# Substitutions in a minibinder designed against 5-formyltetrahydrofolate cyclo-ligase

The target was 5-formyltetrahydrofolate cyclo-ligase from Lactobacillus.

Target sequence: MLIMKKKELRQRQIHRLQEFAKKDRKVEEDILLQNKFLANSLLEGVKTIGVTCPLNFEIDNQIIIEQARREGIKTYLAKSYPDKRMDFVYFDEQTQLKKSNFGILEVANPIEINNQLDLLLVPGLAFSKASHDRLGFGGGYYDRFLAEHNCKTVSLVNSVMLFDTPAWPIEETDRQVGELIALTK

Starting minibinder sequence: MLFRLTPRQERVIERMAARYGDRRAALRRLARRMGIDYDDLDADAREILRGFVKLMFEYYERRRRR

Here is the predicted structure of the unmutated complex.
Amino acid sequence: MLIMKKKELRQRQIHRLQEFAKKDRKVEEDILLQNKFLANSLLEGVKTIGVTCPLNFEIDNQIIIEQARREGIKTYLAKSYPDKRMDFVYFDEQTQLKKSNFGILEVANPIEINNQLDLLLVPGLAFSKASHDRLGFGGGYYDRFLAEHNCKTVSLVNSVMLFDTPAWPIEETDRQVGELIALTK
Amino acid sequence: MLFRLTPRQERVIERMAARYGDRRAALRRLARRMGIDYDDLDADAREILRGFVKLMFEYYERRRRR
């Protein structure tokens, strides 16, 4: 059994995901994962959805965002603060975005915050199929947010991110994800 | 699927269509890849998958000829 330190596994996973992002297979998996999300009816009854603007090696979510808007679902984009707090800020097609200090696009002029989300798309570098444990980027932002706010959680998980069981230590404050959307081989 | 795709996404979709050959084969391969039984899906979920397959082959055929 190989349990790695979280920092070491994060660095390894980022490298693996960056290499995967160079391949057409990454784009194919992004499209398939988003379509599987929609085919599983995960937007049914949802009025508010929280998302991030993905880095180039993260899974694209534009298909989900656009479908949510067609269904009249309000979309909210994560905004992170230095003290590990997060808010979800309303955005639409007209909203201006700017890079944060973390290099992630956020709403430039926030006008509406809503942390009471029906559904939250949760990013990560690795996910356990058996336990739904998640390895994040190390800031604890989503773990903290989910400790303070109840919402349904879903993660899109590509072939690089998917592990059968955790290959990293699980800490008491780590939060599991409610639903994992993954592909078969 | 009714949204605009990036040029890279369109190219990947066209290559998937070429690999799958036709809409029925594509539908079966997508369902298998997703680990779902198409026949167990409700009507809305089936329409989502059929819509994506339709988009795949519209991009593929538009590019190849006319």

All structures and outcomes described here came from computational prediction, and none was measured in an experiment.

1. The design had tryptophan in place of Met34 of the starting binder. This helix 2 methionine had packed against target Leu32, Asn35 and Lys36, with its backbone hydrogen-bonded to that lysine. With the substitution, the binder's predicted hold on the target loosened greatly, and the starting design remained the running best. No reliable binding geometry emerged. The large, fused rings of tryptophan may have fitted poorly where the flexible methionine had sat.

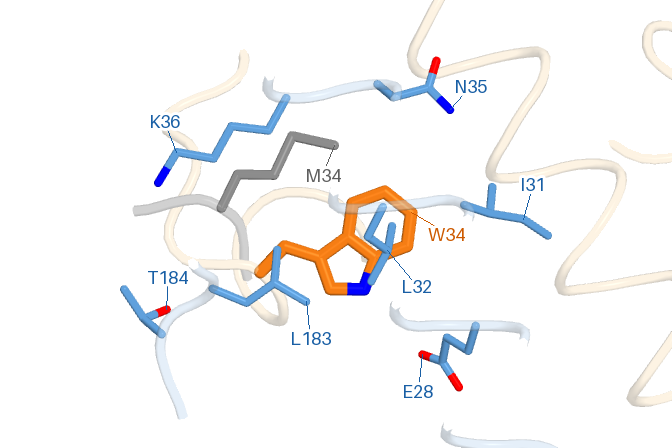
Tryptophan (orange) in place of binder Met34 (gray), overlaid on the earlier pose, with target residues including Leu32, Asn35 and Lys36 in blue. The close-ups each come from a single predicted structure, whose polar contacts are dashed; the text goes by what most predictions agree on, which may be fewer bonds.

2. The binder received histidine in place of Arg19, methionine in place of Leu30, valine in place of Ala45 and histidine in place of Phe52. Arg19 had formed a salt bridge with target Glu28, and Leu30 had grazed target Leu32. In helix 3, Ala45 had rested on target Ala39, and Phe52 on target Ile31 and Asn35. In simulations of the complex, this variant was predicted to bind far less favorably than the running best and was discarded. Its placement was uncertain. A lost charge pair or a polar ring at a hydrophobic contact could each have contributed.

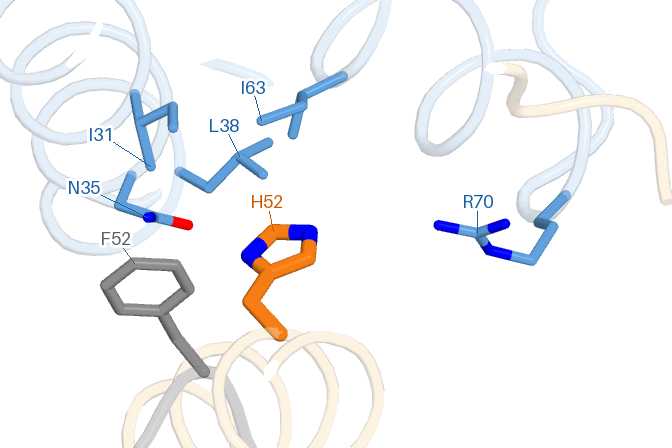
Histidine in place of binder Phe52, near target Ile31, Asn35 and Leu38.

3. The binder carried isoleucine in place of Leu2, lysine in place of Arg8 and isoleucine in place of Phe52. Leu2 had only brushed target Arg70, while Phe52 had covered target Ile31 and Asn35. Arg8, in helix 1, had lain against target Val27 and hydrogen-bonded to the target backbone at Ala21 and Lys23. Following these substitutions, predicted binding was reduced, and none was kept. No dependable contacts could be assigned. Lysine preserves charge but bridges several backbone oxygens less readily than arginine, which may account for part of the loss.

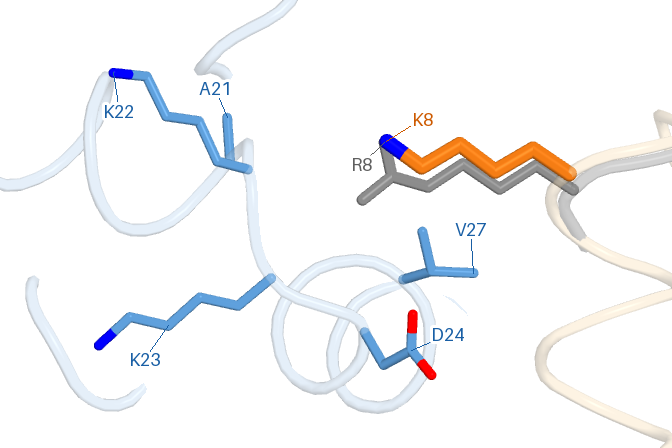
Lysine in place of binder Arg8, near target Ala21, Lys23 and Val27.

4. Binder helix 1 received arginine in place of Gln9, which had touched target Val27, and histidine in place of Arg19, the salt-bridge partner of target Glu28. With this pair, the modelled hold on the target loosened, so the running best stood. The variant could not be positioned with confidence. Histidine is shorter than arginine and mostly neutral, so it probably paired poorly with the glutamate, although the two substitutions were not separated.

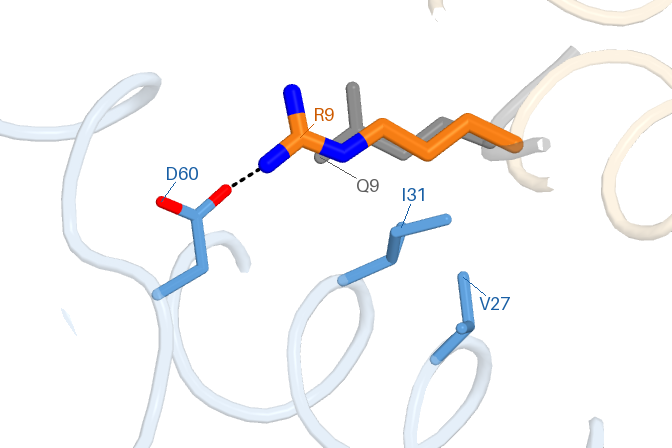
Arginine in place of binder Gln9, near target Val27, Ile31 and Asp60.

5. The binder had glycine in place of Met1, glutamate in place of both Arg32 and Arg33, and isoleucine in place of Phe52. Met1 had lacked a steady contact, and Phe52 had packed against target Ile31 and Asn35. Both helix 2 arginines had hydrogen-bonded through their backbones to target Thr184, with Arg33 close to the like charge of target Arg25. The variant was computed to bind far less favorably than the running best and was dropped. It adopted no trustworthy pose, and the loss could not be traced to any one substitution.

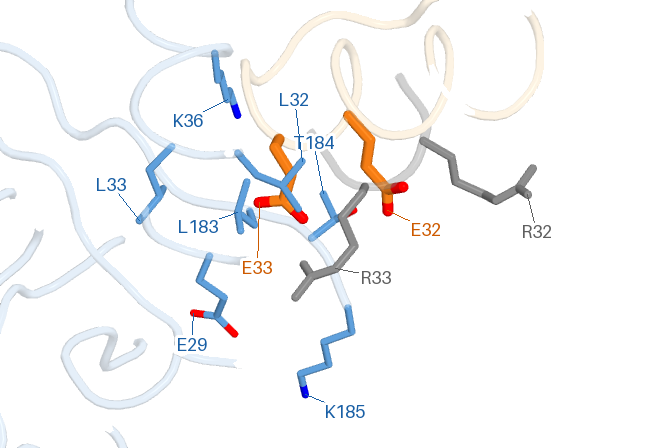
Glutamate in place of binder Arg32 and Arg33, overlaid on the earlier pose, near target Glu29, Thr184 and Lys185.

6. The design had leucine in place of binder Asp42, a loop residue in marginal contact with target Ser41. Following this substitution, predicted binding was sharply reduced, and aspartate was retained. The geometry of the complex became uncertain. The faint original contact did not explain so large an effect; the aspartate may instead have supported the binder's own loop ahead of helix 3.

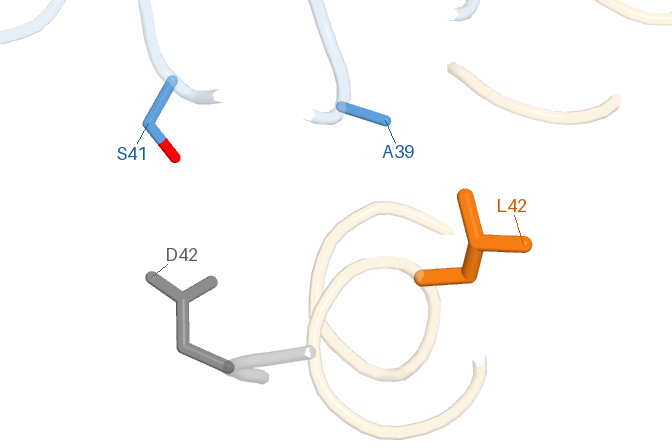
Leucine in place of binder Asp42, overlaid on the earlier pose, near target Ala39 and Ser41.

7. Glutamate was introduced alone in place of binder Arg32, whose backbone had hydrogen-bonded to target Thr184. With this substitution, the predicted hold on the target tightened greatly, and the design became the running best. The glutamate only grazed target Thr184, and binder Phe3 lost its packing against target Glu66. These contacts did not explain the gain. The result did suggest that the loss in design 5 had involved its other substitutions.

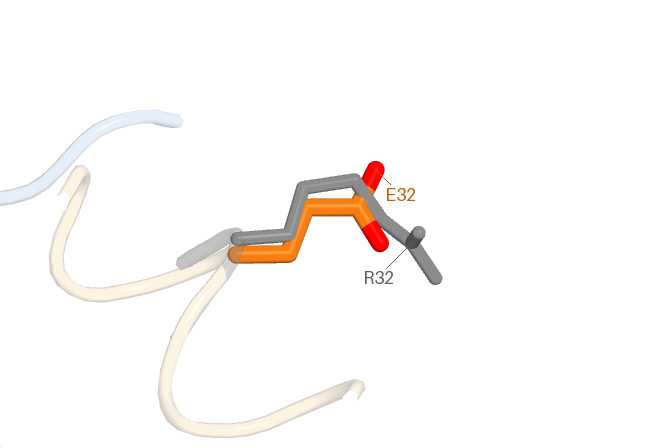
Glutamate in place of binder Arg32, with no target residue near enough to be drawn.

8. The binder received tryptophan in place of Ile36, valine in place of Ile48 and leucine in place of Phe52. The loop residue Ile36 had touched target Lys36, Ile48 had met target Leu38, and Phe52 had covered target Ile31 and Asn35. In simulations, this variant was predicted to bind more favorably than the running best, and all three substitutions were carried forward. Trp36 spanned target Lys36 and Ala39, and Val48 contacted target Asn35, Leu38 and Ala39, whereas Leu52 made only light contacts. Binder Phe3, Leu30 and Glu32 gained contacts with target Ile63, Leu32 and Lys185, respectively, the last a salt bridge, while binder Ala45 eased off target Ala39. Broader packing around that target alanine may have outweighed the losses.

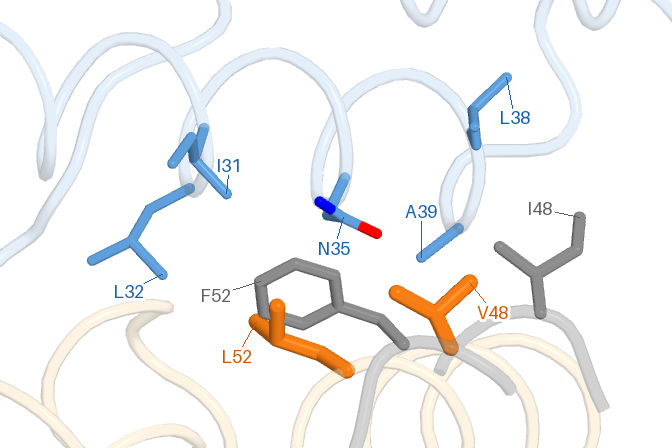
Valine in place of binder Ile48 and leucine in place of Phe52, near target Ile31, Asn35, Leu38 and Ala39.

9. The design had tyrosine in place of binder Met34, which had packed against target Leu32 and Lys36 and made a backbone hydrogen bond to the latter. Following this substitution, computed binding was greatly reduced, and the running best was unchanged. No credible pose was obtained. In this sequence background, the site may not have adjusted to a rigid aromatic ring.

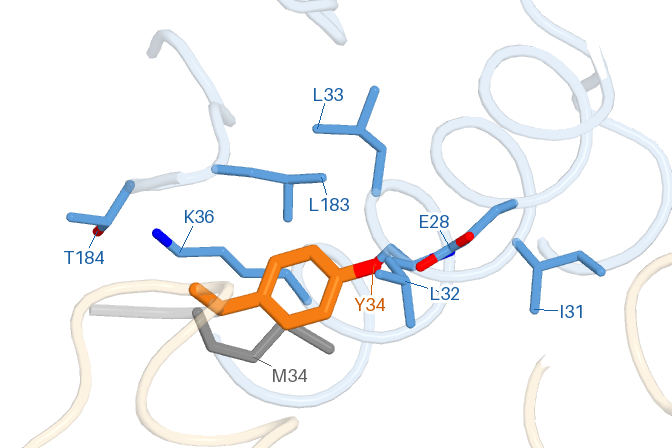
Tyrosine in place of binder Met34, overlaid on the earlier pose, near target Leu32, Lys36 and Leu183.

10. The binder carried leucine in place of Ile13, a helix 1 contact of target Ile31, and isoleucine in place of Arg33. Although close to target Arg25, Arg33 had formed a salt bridge with target Glu28, packed against target Leu32 and hydrogen-bonded to the target backbone at Thr184 and Lys185. With these substitutions, the predicted hold loosened greatly, and neither was kept. The binder's position was unresolved. Isoleucine cannot form the salt bridge, a plausible cause, though altered packing at binder position 13 may also have mattered.

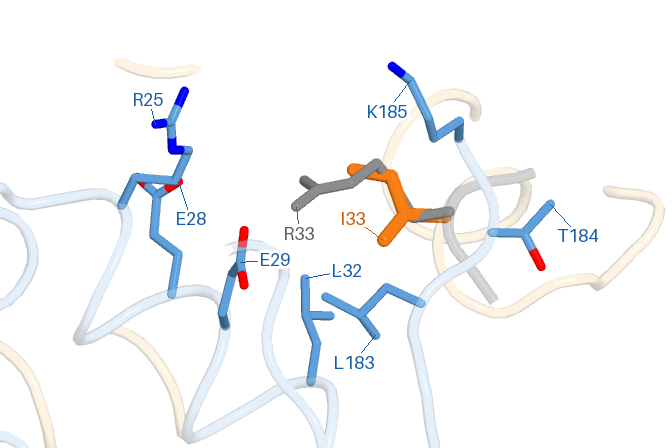
Isoleucine in place of binder Arg33, near target Arg25, Glu28, Leu32 and Thr184.

11. Binder helix 3 received proline in place of Asp44 and lysine in place of Ala45. Asp44 had packed against target Ala39 and hydrogen-bonded to target Ser41, while Ala45 had just reached target Ala39. The variant was computed to bind more favorably than the running best and replaced it. Pro44 kept the packing but lost the hydrogen bond, and Lys45 remained a marginal contact. No new interaction explained the gain. Proline often suits the first turn of a helix and may have steadied the binder there.

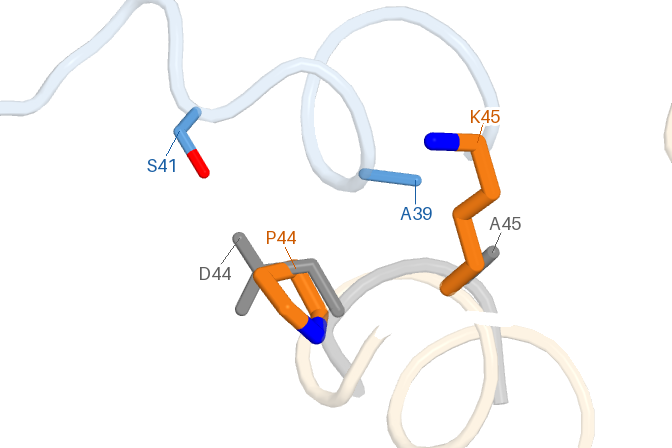
Proline in place of binder Asp44 and lysine in place of Ala45, near target Ala39 and Ser41.

12. The binder had tyrosine in place of Arg33 and glutamate in place of Lys45. Arg33 had engaged target Glu28, Leu32 and Thr184, and Lys45 had skimmed target Ala39. Following these substitutions, predicted binding was reduced, and both were discarded. Tyr33 packed against target Arg25 and Leu32 and preserved the backbone bonds to target Thr184, but the salt bridge to target Glu28 disappeared. Binder Gly35 lost its own bond to that threonine, and Glu45 stayed peripheral. The charge pair was probably worth more than relief from repulsion by target Arg25.

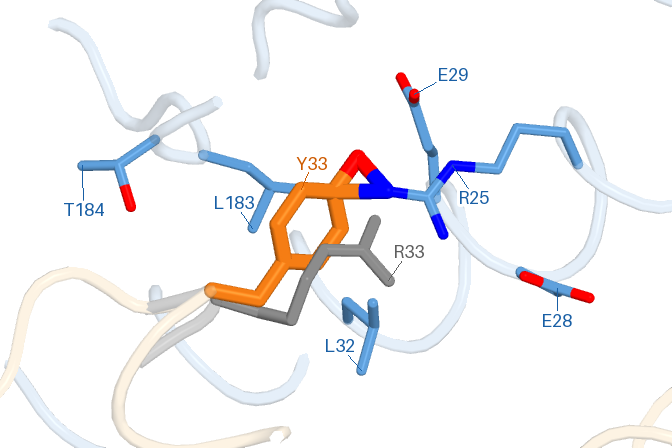
Tyrosine in place of binder Arg33, near target Arg25, Glu28, Leu32 and Thr184.

13. The binder received arginine in place of Met16, which had packed against target Glu28 from helix 1, and leucine in place of Arg33, the partner of target Glu28, Leu32 and Thr184. With this pair, the modelled hold loosened, and the running best stood. Arg16 formed a salt bridge with target Glu28, but Leu33 retained only a bond between its backbone and that of target Thr184. Supplying the charge from another helix apparently did not make up for the varied contacts of Arg33.

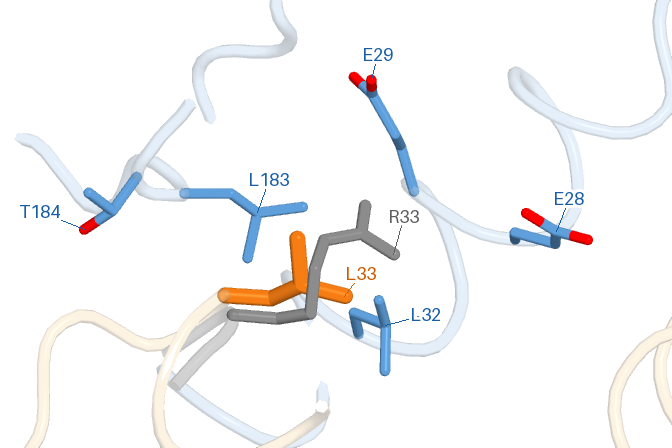
Leucine in place of binder Arg33, near target Glu28, Leu32 and Thr184.

14. The binder carried threonine in place of Val12 and arginine in place of Met34. Val12, in helix 1, had nestled against target Asp24, Val27 and Glu28, and Met34 against target Leu32 and Lys36. In simulations, the variant was predicted to bind far less favorably than the running best and was set aside. Its contacts could not be established. Both substitutions added polarity at packing positions, and the arginine may also have been repelled by target Lys36.

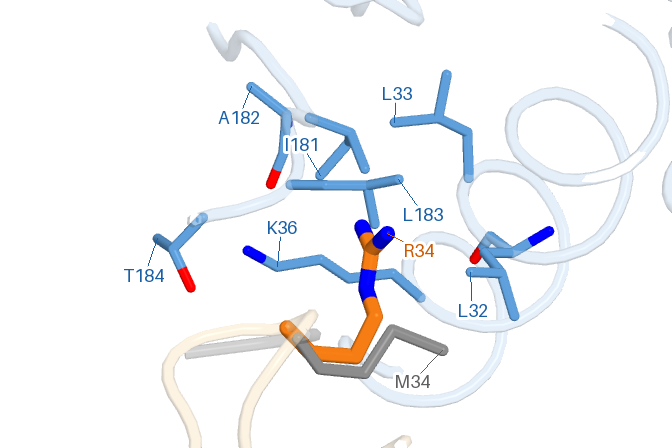
Arginine in place of binder Met34, overlaid on the earlier pose, near target Leu32, Lys36 and Leu183.

15. The binder had lysine in place of each of Leu2, Arg23 and Glu32, and tyrosine in place of Met34. The backbones of Leu2 and Glu32 had bonded to target Arg70 and Thr184, respectively, Arg23 had made no stable contact, and Met34 had engaged target Leu32 and Lys36. Following these substitutions, predicted binding was enhanced, and the design became the running best. Contacts at the three lysine positions were unchanged. Tyr34 packed against target Leu32, Asn35, Lys36 and Leu183, adding hydrogen bonds to Asn35 and the Leu32 backbone. Binder Arg8 gained a salt bridge to target Asp24, and binder Met16 and Arg33 gained packing, while binder Gly35, Pro44 and Val48 shed contacts. The tyrosine plausibly contributed, but given its large predicted cost in design 9, any benefit seemed to depend on the accompanying lysines or the substitutions from design 11.

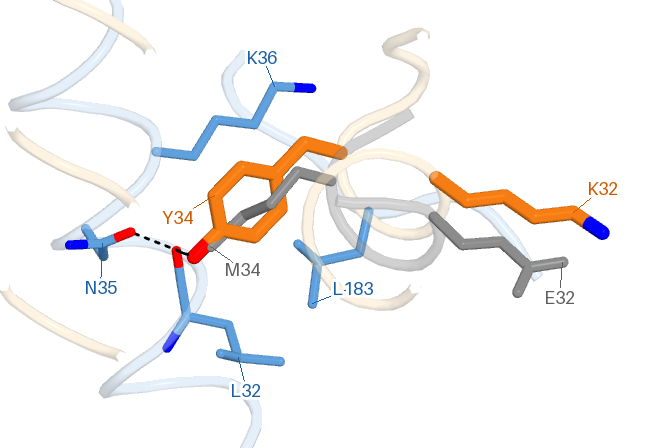
Tyrosine in place of binder Met34 and lysine in place of Glu32, with target Leu32, Asn35, Lys36 and Leu183.

16. The binder received valine in place of Leu30, a helix 2 contact of target Leu32, and glycine in place of Asp40, a loop residue without a consistent target partner. With these substitutions, the predicted hold was essentially unchanged, and the running best was retained. Val30 still met target Leu32, and Gly40 made no steady contact. The smaller hydrophobic side chain apparently sufficed.

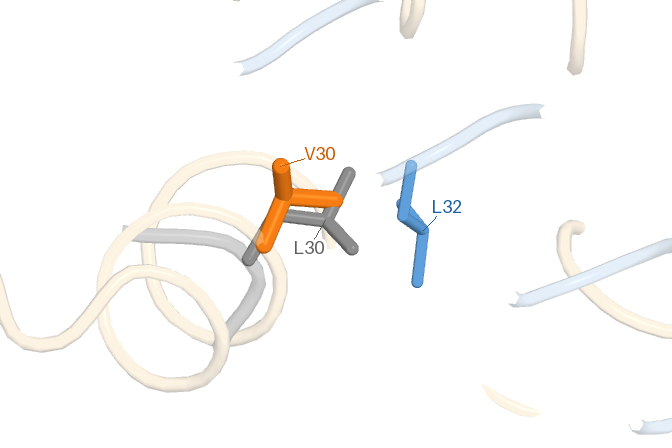
Valine in place of binder Leu30, beside target Leu32.

17. The binder carried leucine in place of Lys2, tyrosine in place of Leu49 and methionine in place of Leu52. The Lys2 backbone had bonded to target Arg70, Leu49 had grazed target Asn35, and Leu52 had packed against target Ile31 and Asn35. In simulations, this variant was predicted to bind far less favorably than the running best and was not kept. The binder shifted, leaving Leu2 without a steady contact and Tyr49 just touching target Lys36. Met52 moved onto target Leu32 and Lys36, with a backbone bond to target Asn35. Binder Arg33, Tyr34 and Trp36 gained contacts, but helix 1 lost the Arg8 salt bridge and some packing by Val12 and Met16. Added bulk on helix 3 may have displaced the binder at the expense of helix 1.

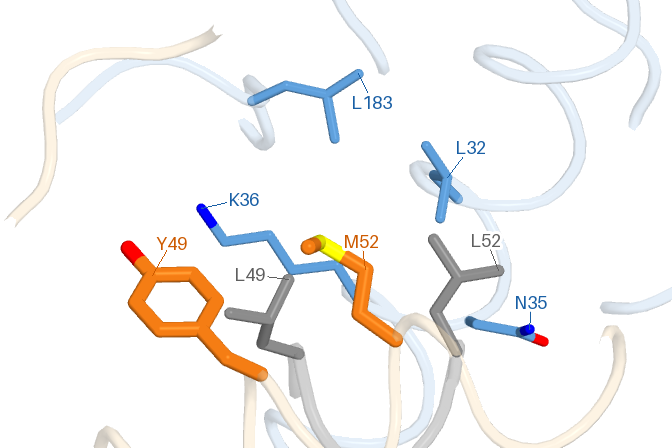
Methionine in place of binder Leu52 and tyrosine in place of Leu49, with the earlier binder overlaid on the new pose, near target Leu32, Asn35 and Lys36.

Design 15 was the best overall, accumulating substitutions from designs 7, 8, 11 and 15, with lysine superseding glutamate at position 32. It was predicted to bind far more favorably than the starting design, through a confidently modelled interface.

Final minibinder sequence: MKFRLTPRQERVIERMAARYGDKRAALRRLAKRYGWDYDDLDAPKREVLRGLVKLMFEYYERRRRR

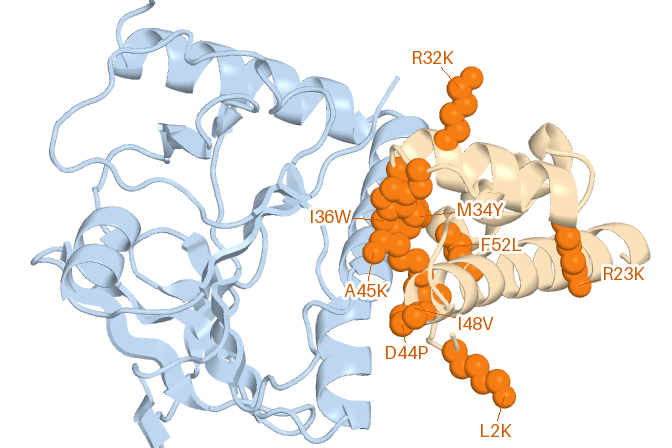
The final complex, with the target in pale blue, the binder in pale orange and side chains differing from the start as orange spheres.

Overall, the predictions favored a binder that met the target's acidic residues with arginine and the adjoining helical surface with hydrophobic side chains. In binder helix 1, Arg8, Arg11 and Arg15 paired with target Asp24, and Arg19 with target Glu28, while Val12 and Met16 packed around target Val27, Glu28 and Leu32. In helix 2, Arg33 bridged target Glu28 and Glu29 and bonded to target Thr184. Every design replacing binder Arg8, Arg19 or Arg33 fared worse, although each also carried other substitutions.

Around target Ile31 to Ala39, the predictions favored binder Trp36, Val48 and Leu52 as a group, and Pro44 together with Lys45. Binder position 30 accepted leucine or valine. Position 32 showed no simple charge preference, since glutamate alone gave a large predicted gain, yet the best design carried lysine. Position 34 suited methionine or, in the final background, tyrosine. The predictions argued against tryptophan at that position and leucine in place of binder Asp42. On the weaker evidence of combined substitutions, they also disfavored binder Arg34, Thr12, histidine or isoleucine at position 52, and Tyr49 with Met52.